Side-chain replacements in a nanobody designed against a Vibrio fimbrial protein

The target was a fimbrial protein from Vibrio, with this sequence: MIKKLSSFLLMAVFSFSVNAACNKDECVGKGNEVVTSLMVHEGGVYVIPPEGSRNNLDCRLDGHSMTLNHSHPYFKEVYSTILTAMATNNKLMVRIKNGSQGCQVAYARIYY

The starting nanobody, numbered sequentially along its chain, was: QVQLQESGGGLVQAGGSLRLSCTTSGFTDSFDELSWFRQAPGEEREFVGAIPRGGDYTDYADSVKGRFTISRDNAKNTFYLQMNSLKTEDTAVYYCAAYVASSSPTDFSFSKYYWGQGTQVTVSS

The two are predicted to dock like this:
């Protein structure tokens, strides 16, 4: 009865890690994994997507970042969606504008 | 399910114009955007442009900006690609597609395109 603890330790090894990833069109994953760094600046927001796949995006990153410019007609709504996903760590999808300089964010979707 | 049908392809001289149509059915609430792609022989399928479900803005590949325009007629469940100032490089099969995100909060797979059958556009010099 005393030595049943080893069976419970084997169950703990069985973890799945879900990593955020990018393809040609979007990045998807948990909010804190899709957004590895977020920088607010005068022109808008820089969003750094996951290192391992961000170069798959069909657009030209600004350094390592996707960009959400104040000129985006839904800047506040998209920014709020991204922040909410980061705060809740819910699933987030960020769509880019194909071919854009700075990998401009087109829209975002949060899941509950 | 979403179904898409292209029409309006054909032969046109360089400098000419052509309008493609895509009729959608199945369902409107399930997609994020409607898109046009094209594929020349031996090449990968290339993004041409997109219009989101809300219709508030359009997005175009650099190679077609200023020449191509996407529009919608919600009453007909149809969206269009108006192609002007056509070049021989625009020769391709043109596909309409619907970009559909997963509805599941626990399915982390990428969104996928549902494709029409394609319509041939040939631009002669």
């Amino acid at each position: 009865m005393i030595k049943k603890l080893s069976s419970f330790l084997l169950m703990a090894v069985f973890s799945f890690s879900v990593n955020a990833a990018c393809n040609k069109d979007e990045c998807v994953g948990k909010g804190n994994e899709v957004v590895t760094s977020l920088m607010v600046h005068e022109g808008g927001v820089y969003v750094i997507p996951p290192e391992g796949s961000r170069n798959n995006l069909d657009c030209r990153l600004d350094g390592h970042s996707m960009t959400l410019n104040h000129s985006h007609p839904y800047f506040k709504e998209v920014y709020s969606t991204i922040l909410t996903a980061m705060a809740t760590n819910n699933k987030l999808m960020v769509r880019i504008k194909n071919g854009s300089q700075g990998c401009q964010v087109a829209y975002a979707r949060i899941y509950y | 399910q979403v179904q898409l049908q292209e029409s309006g392809g054909g032969l046109v001289q360089a400098g000419g114009s052509l309008r493609l149509s895509c009729t959608t059915s199945g369902f409107t609430d399930s997609f994020d955007e409607l898109s046009w792609f094209r594929q020349a022989p031996g090449e990968e399928r290339e993004f041409v442009g997109a219009i989101p479900r809300g219709g508030d803005y359009t997005d175009y590949a650099d190679s077609v900006k200023g020449r191509f325009t996407i529009s919608r007629d919600n009453a007909k469940n149809t969206f269009y690609l108006q192609m002007n100032s056509l070049k021989t490089e625009d020769t391709a099969v043109y596909y309409c597609a619907a970009y559909v995100a997963s509805s599941s909060p626990t399915d982390f797979s990428f969104s996928k395109y549902y494709w029409g059958q394609g319509t041939q556009v040939t631009v002669s010099s």

All structures and binding effects described here were predicted by a model, and none was measured in an experiment.

The first candidate carried Tyr113Leu in CDR3, and its computed binding was about the same as that of the starting design. The tyrosine had hydrogen bonded to target Arg95, whereas leucine only grazed target Asp25, so that bond seemed to contribute little. The starting design remained the template, the best design so far and the basis for the next replacement.

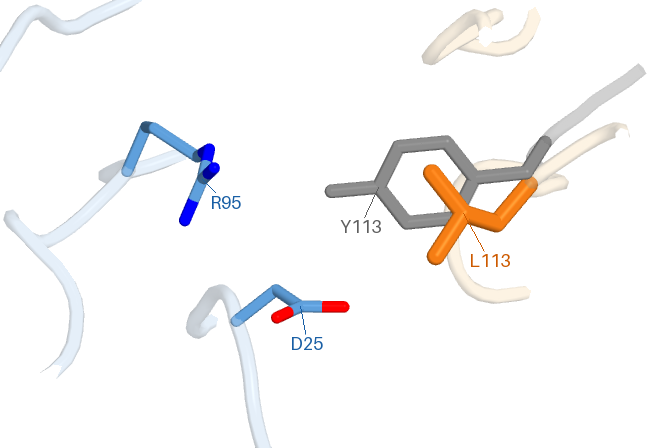
Tyr113Leu, with the old side chain in gray, the new one in orange and target Asp25 and Arg95 in blue. Dashes in these pictures mark polar contacts in a single prediction; the text goes by what most predictions agree on, which may be fewer bonds.

Glu33Asp in CDR1 and Ser102Asp in CDR3 were made together, and the candidate was predicted to bind better. The shorter acid at position 33 kept the salt bridge to target Arg95 and the hydrogen bond to target Tyr107. Binder Asp102 retained a backbone hydrogen bond to target Tyr111 and added a salt bridge to target Lys91, while binder Pro105 lost its contact with target Tyr112. The new charge pair was a plausible source of the gain, but neither replacement was tested alone. Both entered the template.

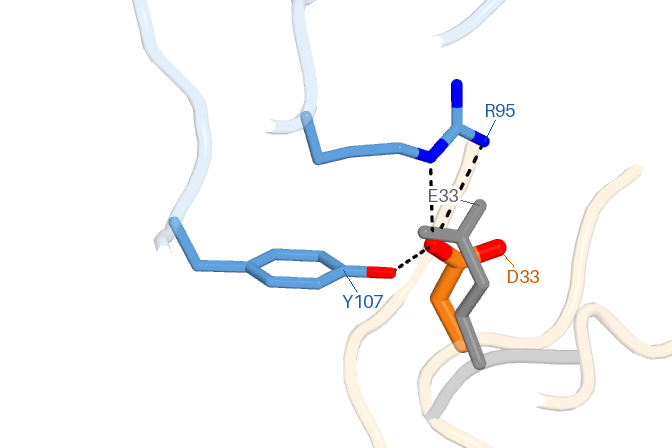
Glu33Asp beside target Arg95 and Tyr107.

With Ser109Gly in CDR3, computed binding went up. Neither residue made more than glancing contact with target Glu26, Val28 and Lys91, but the surroundings changed. Binder Phe108 moved from target Gly29, Lys30 and Lys91 onto target Ala20 and Ala21, and binder Pro105 settled against target Tyr111. Glycine allows backbone angles that other residues disfavor, which may have let the loop seat its phenyl ring on a more nonpolar patch. The replacement was kept.

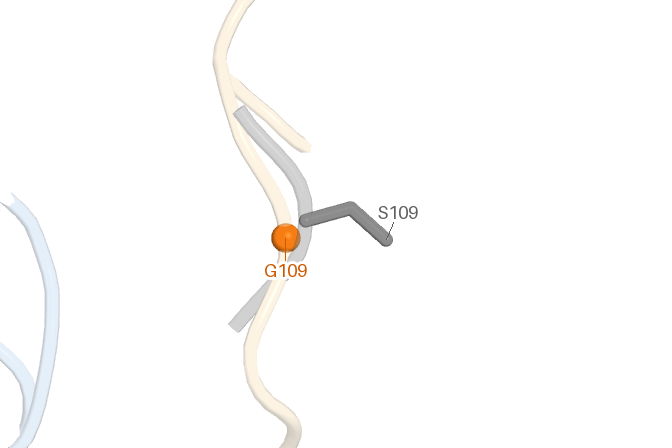
Ser109Gly, with no target residue near enough to be drawn.

Ala101Pro, also in CDR3, left computed binding essentially unchanged. Proline rested against target Arg109 as alanine had, although a hydrogen bond from binder Asp56 to target Tyr74 disappeared. Either compact nonpolar residue apparently suited the site, and the template kept alanine.

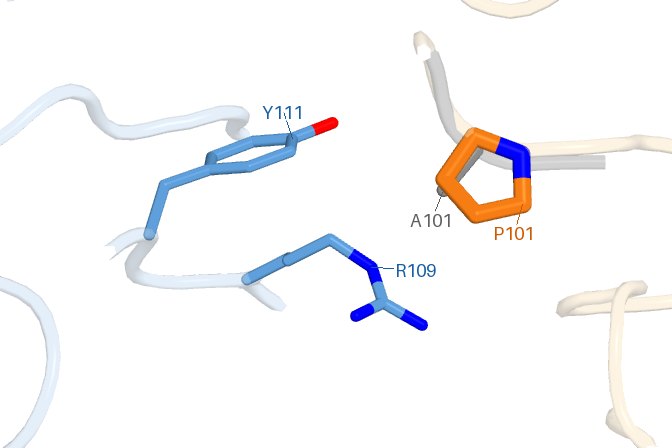
Ala101Pro near target Arg109 and Tyr111.

The candidate with Phe110Thr in CDR3 was expected to be a much weaker binder. The phenyl ring had lain across target Ala21, Cys22, Asn23, Glu26 and Val28, a surface that the small threonine hardly reached. Binder Phe108 also came away from target Ala20 and Ala21. Contacts gained elsewhere, including a salt bridge from binder Asp59 to target Lys97, did not compensate. This suggested that Phe110 anchored its part of the loop, and it was retained.

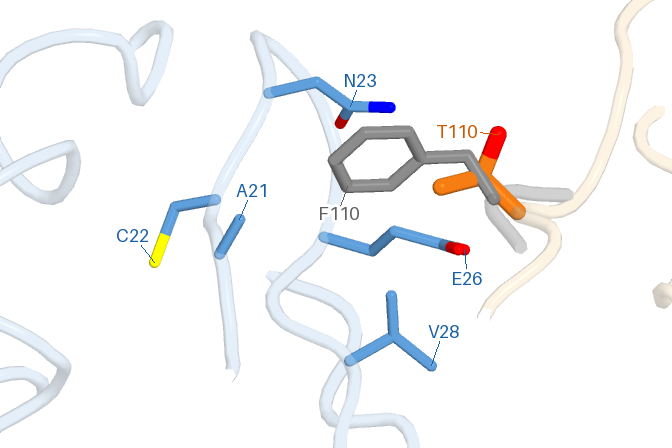
Phe110Thr with target Ala21, Cys22, Asn23, Glu26 and Val28.

Tyr57Ile in CDR2 was predicted to bind about as well as the template. The tyrosine had leaned on target Pro73 and Lys97 and hydrogen bonded to the backbone of target Ala106. Isoleucine instead lay against target Pro73 and Tyr74, giving up the polar contact at no evident cost. The template did not change.

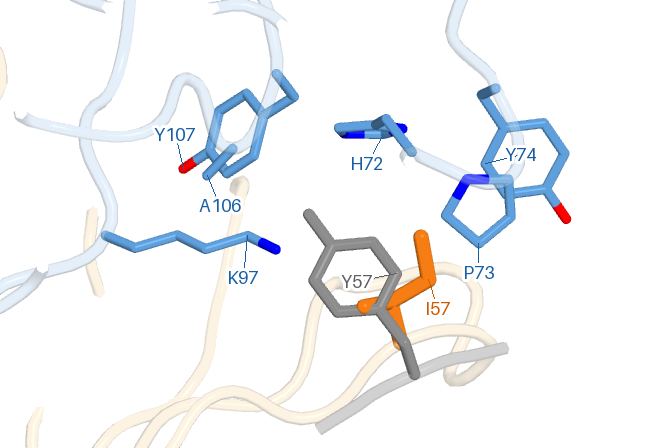
Tyr57Ile among target His72, Pro73, Tyr74, Lys97, Ala106 and Tyr107.

Tyr57Thr, at the same position, made no appreciable difference to computed binding and was not adopted. Threonine only brushed target Pro73, and binder Asp56 lost its contacts with target Tyr74, while binder Asp59 gained a salt bridge to target Lys97. Since aromatic, aliphatic and small polar residues all fared alike, position 57 probably carried little of the interface.

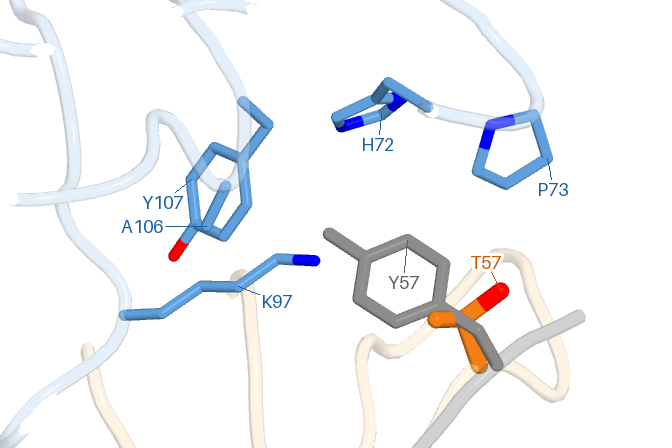
Tyr57Thr with target His72, Pro73, Lys97, Ala106 and Tyr107.

When Ser104Tyr was introduced into CDR3, computed binding went down sharply. Both residues made the same backbone hydrogen bond to target Lys91, so the contacts did not explain the drop. The loop may have had trouble accommodating a bulky ring there. Serine stayed.

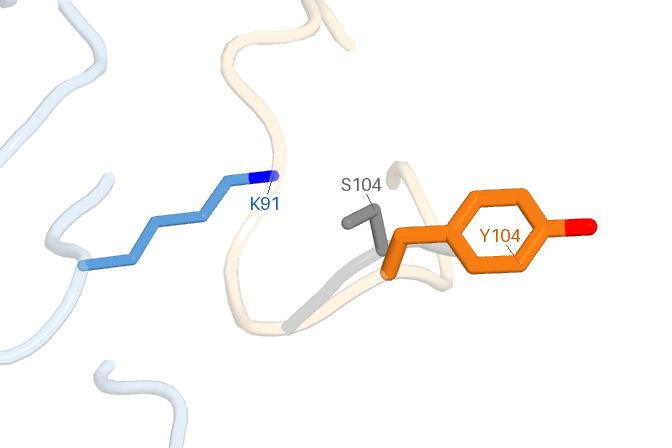
Ser104Tyr next to target Lys91.

Asp32Ser in CDR1 gave a candidate predicted to bind far worse. Serine still lay against target Tyr107, but the salt bridge to target Arg109 became a hydrogen bond. Binder Pro52 gained contact with target Tyr107, while binder Asp56 and Phe108 lost contact with target Tyr74 and Val18, respectively. A neutral hydroxyl was probably a poor substitute for a carboxylate beside the positively charged arginine, and the replacement was dropped.

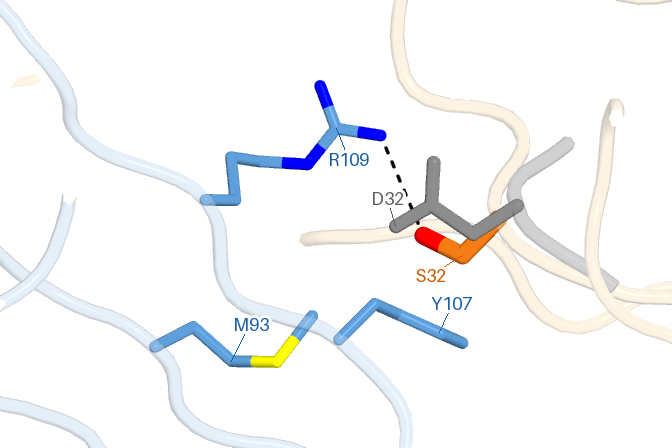
Asp32Ser with target Met93, Tyr107 and Arg109.

The next candidate combined Asp32Leu in CDR1 with Thr106Gln in CDR3 and was expected to be a far weaker binder. Leucine made nonpolar contact with target Met93 and Tyr107 but could not pair with the charge of target Arg109. Binder position 106 merely exchanged a faint contact with target Lys91 for one with target Lys30. The two effects could not be separated, although the result agreed with Asp32Ser in pointing to a need for the acid. Neither replacement was kept.

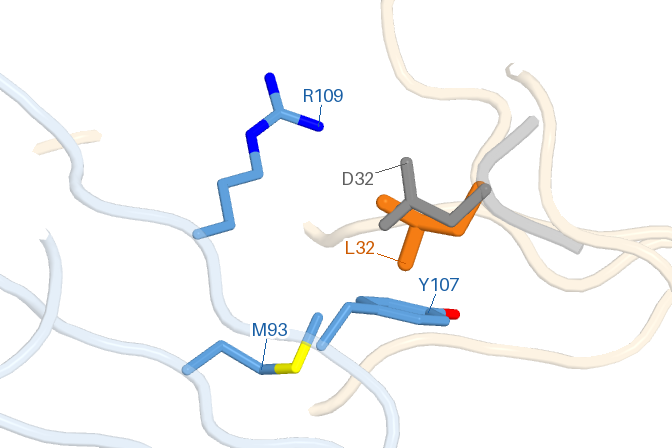
Asp32Leu with target Met93, Tyr107 and Arg109.

Asp59Tyr in CDR2 was predicted to bind better. In the template, the aspartate had rested against target Lys97 without forming a salt bridge. Tyrosine kept that contact and also reached target Ala106. Nearby, binder Pro52 gained contact with target Tyr107, binder Tyr57 switched its hydrogen bond from the backbone of target Ala106 to target Lys97, and binder Asp56 no longer lay against target Tyr74. An aromatic ring can cover both a lysine's hydrocarbon stem and an alanine's methyl group, which may explain the gain. This candidate became the template.

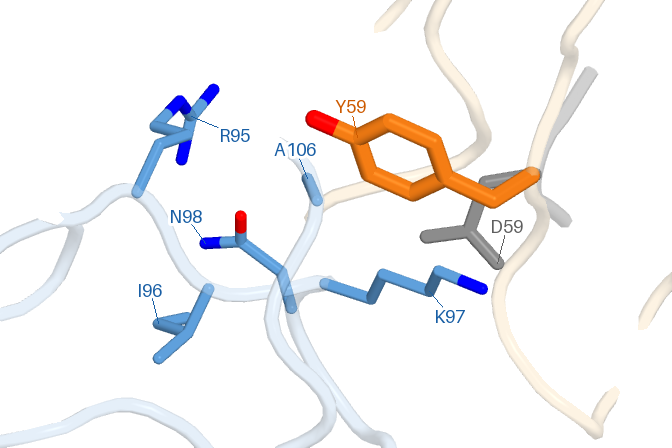
Asp59Tyr among target Arg95, Ile96, Lys97, Asn98 and Ala106.

Pro105Phe in CDR3 lowered computed binding. Phenylalanine sat against target Tyr111 just as proline had, so the contacts offered no explanation. One possibility was that proline's restricted backbone helped hold the loop in shape. The template kept its proline.

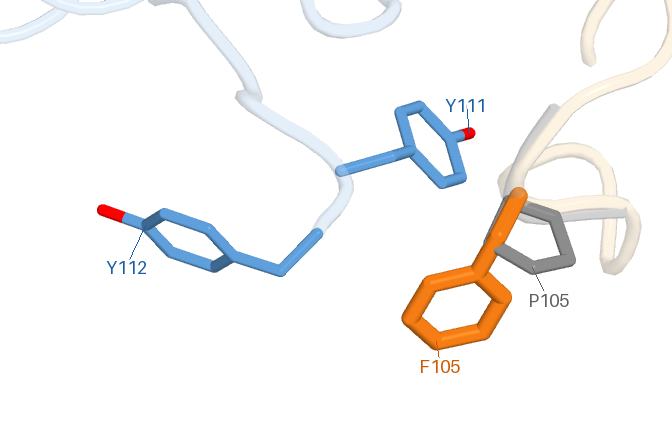
Pro105Phe beside target Tyr111 and Tyr112.

With Pro52Ser in CDR2, the nanobody was expected to be neither a stronger nor a weaker binder. Serine gave up the proline's contact with target Tyr107 and found no lasting partner. However, binder Tyr57 gained a hydrogen bond to target His72 and contacts with target Tyr74 and Ala106, and binder Arg53 was no longer close to the like charge of target Arg109. These changes may have offset one another, and the replacement was not carried forward.

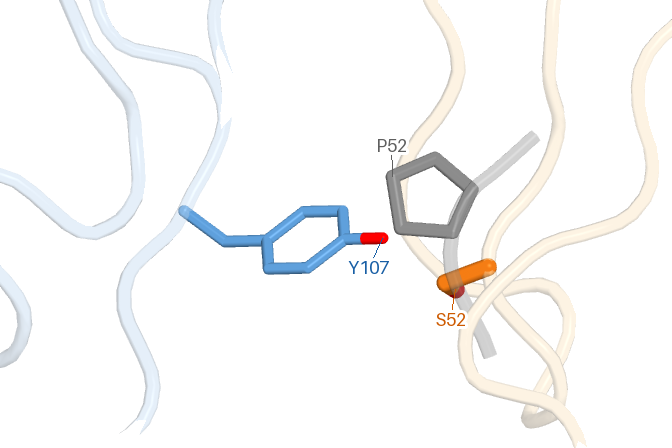
Pro52Ser near target Tyr107.

Tyr99Leu and Gly109Ser, both in CDR3, produced a candidate predicted to bind worse. Leucine still touched target Arg95 but lacked the tyrosine's contact with target Asp25 and its hydrogen bond to target Glu26. With serine restored at position 109, binder Phe108 left target Ala21 and Val28 and returned to target Gly29, Lys30 and Lys91, while binder Pro105 came off target Tyr111. This largely reversed the rearrangement seen with Ser109Gly, so the loss could not be assigned to Tyr99Leu alone. Both replacements were discarded.

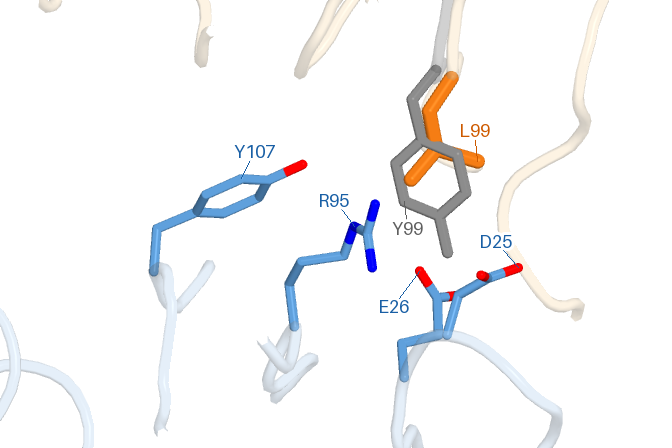
Tyr99Leu with target Asp25, Glu26, Arg95 and Tyr107.

After Phe108Gln in CDR3, computed binding went down. The phenyl ring had covered a nonpolar patch formed by target Val18, Ala20, Ala21 and Val28. Glutamine hydrogen bonded to the backbone of target Val18 and Ala20 and touched target Val18 and Gly29. Such bonds compete with water, and they probably did not repay the lost hydrophobic contact. Phenylalanine was retained.

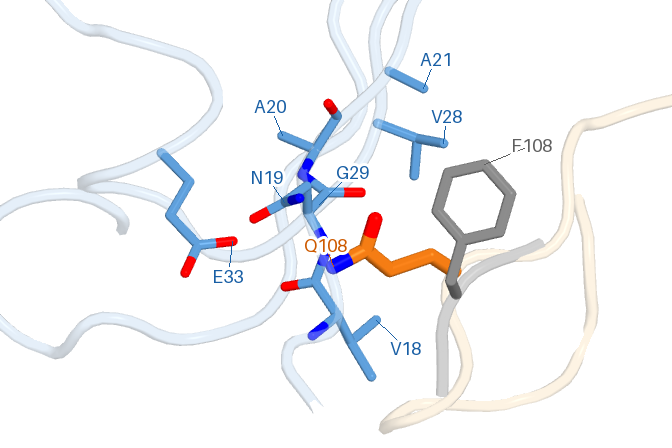
Phe108Gln with target residues including Val18, Ala20, Ala21, Val28 and Gly29.

A candidate pairing Tyr59Gln in CDR2 with Phe108Tyr in CDR3 was expected to be a much weaker binder. Glutamine stayed against target Lys97 and hydrogen bonded to the backbone of target Asn98, but did not reach target Ala106. Binder Tyr108 kept contact with target Val18 but otherwise shifted from the nonpolar patch to target Gly29, Lys30 and Lys91, perhaps because its hydroxyl was costly to bury. Binder Pro52 and Pro105 also lost their contacts with target tyrosines, though binder Asp56 and Tyr57 gained some packing. Either replacement or both could have caused the drop, and neither was kept.

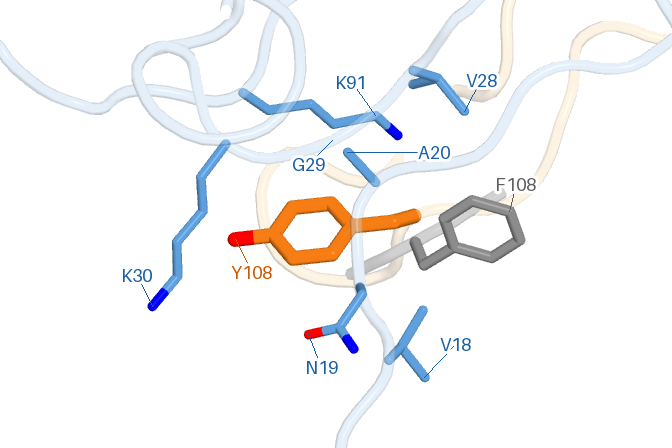
Phe108Tyr with target residues including Val18, Ala20, Val28, Gly29, Lys30 and Lys91.

Tyr113Arg in CDR3 left computed binding about level with the template. The tyrosine in this template lay against target Asp25 and hydrogen bonded to both it and target Arg95. Arginine formed a salt bridge with the former but brought its positive charge close to the latter. Attraction and repulsion may have cancelled, or, as Tyr113Leu suggested, the position may simply have mattered little. Tyrosine stayed.

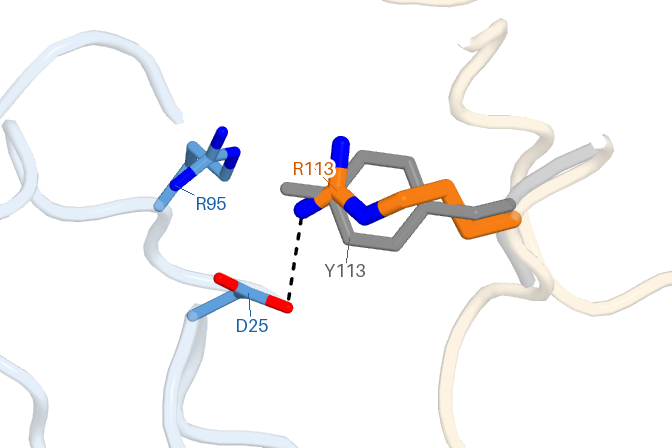
Tyr113Arg beside target Asp25 and Arg95.

The best design overall carried Glu33Asp, Asp59Tyr, Ser102Asp and Ser109Gly. It was predicted to bind far better than the starting nanobody, and its interface was modelled with confidence. Its sequence was: QVQLQESGGGLVQAGGSLRLSCTTSGFTDSFDDLSWFRQAPGEEREFVGAIPRGGDYTYYADSVKGRFTISRDNAKNTFYLQMNSLKTEDTAVYYCAAYVADSSPTDFGFSKYYWGQGTQVTVSS

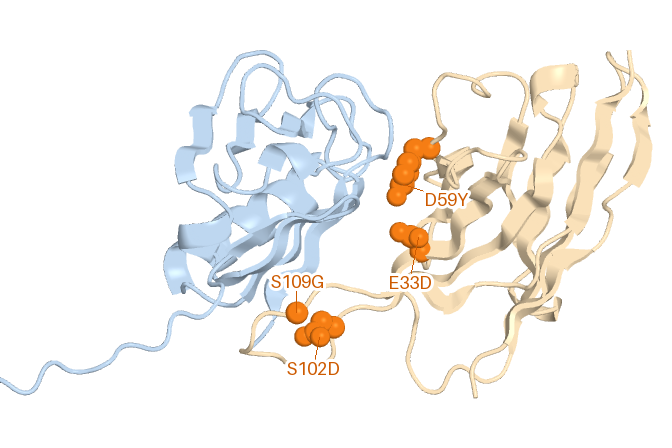
The whole final complex, with the target in pale blue, the binder in pale orange and the side chains that differ from the start as orange spheres.

Taken together, the predictions favored a binder that met the target's basic residues with acids and covered its nonpolar surface with aromatic rings. The clearest charge pair was binder Asp32 with target Arg109. Binder Asp33 and Asp102, favored as a pair, faced target Arg95 and Lys91. Binder Phe110 and Phe108 covered the surface around target Ala21 and Val28, apparently helped by glycine between them, and tyrosine at binder position 59 suited target Lys97 and Ala106. Binder Ser104 and Pro105 were preferred to bulky aromatic replacements, while the case for binder Tyr99 was less certain. Binder positions 52, 57, 101 and 113 tolerated the replacements tried without benefiting from them. The predictions argued against removing the charge at binder position 32, enlarging positions 104 and 105, or exchanging the phenyl rings at 108 and 110 for polar side chains, even where new hydrogen bonds formed.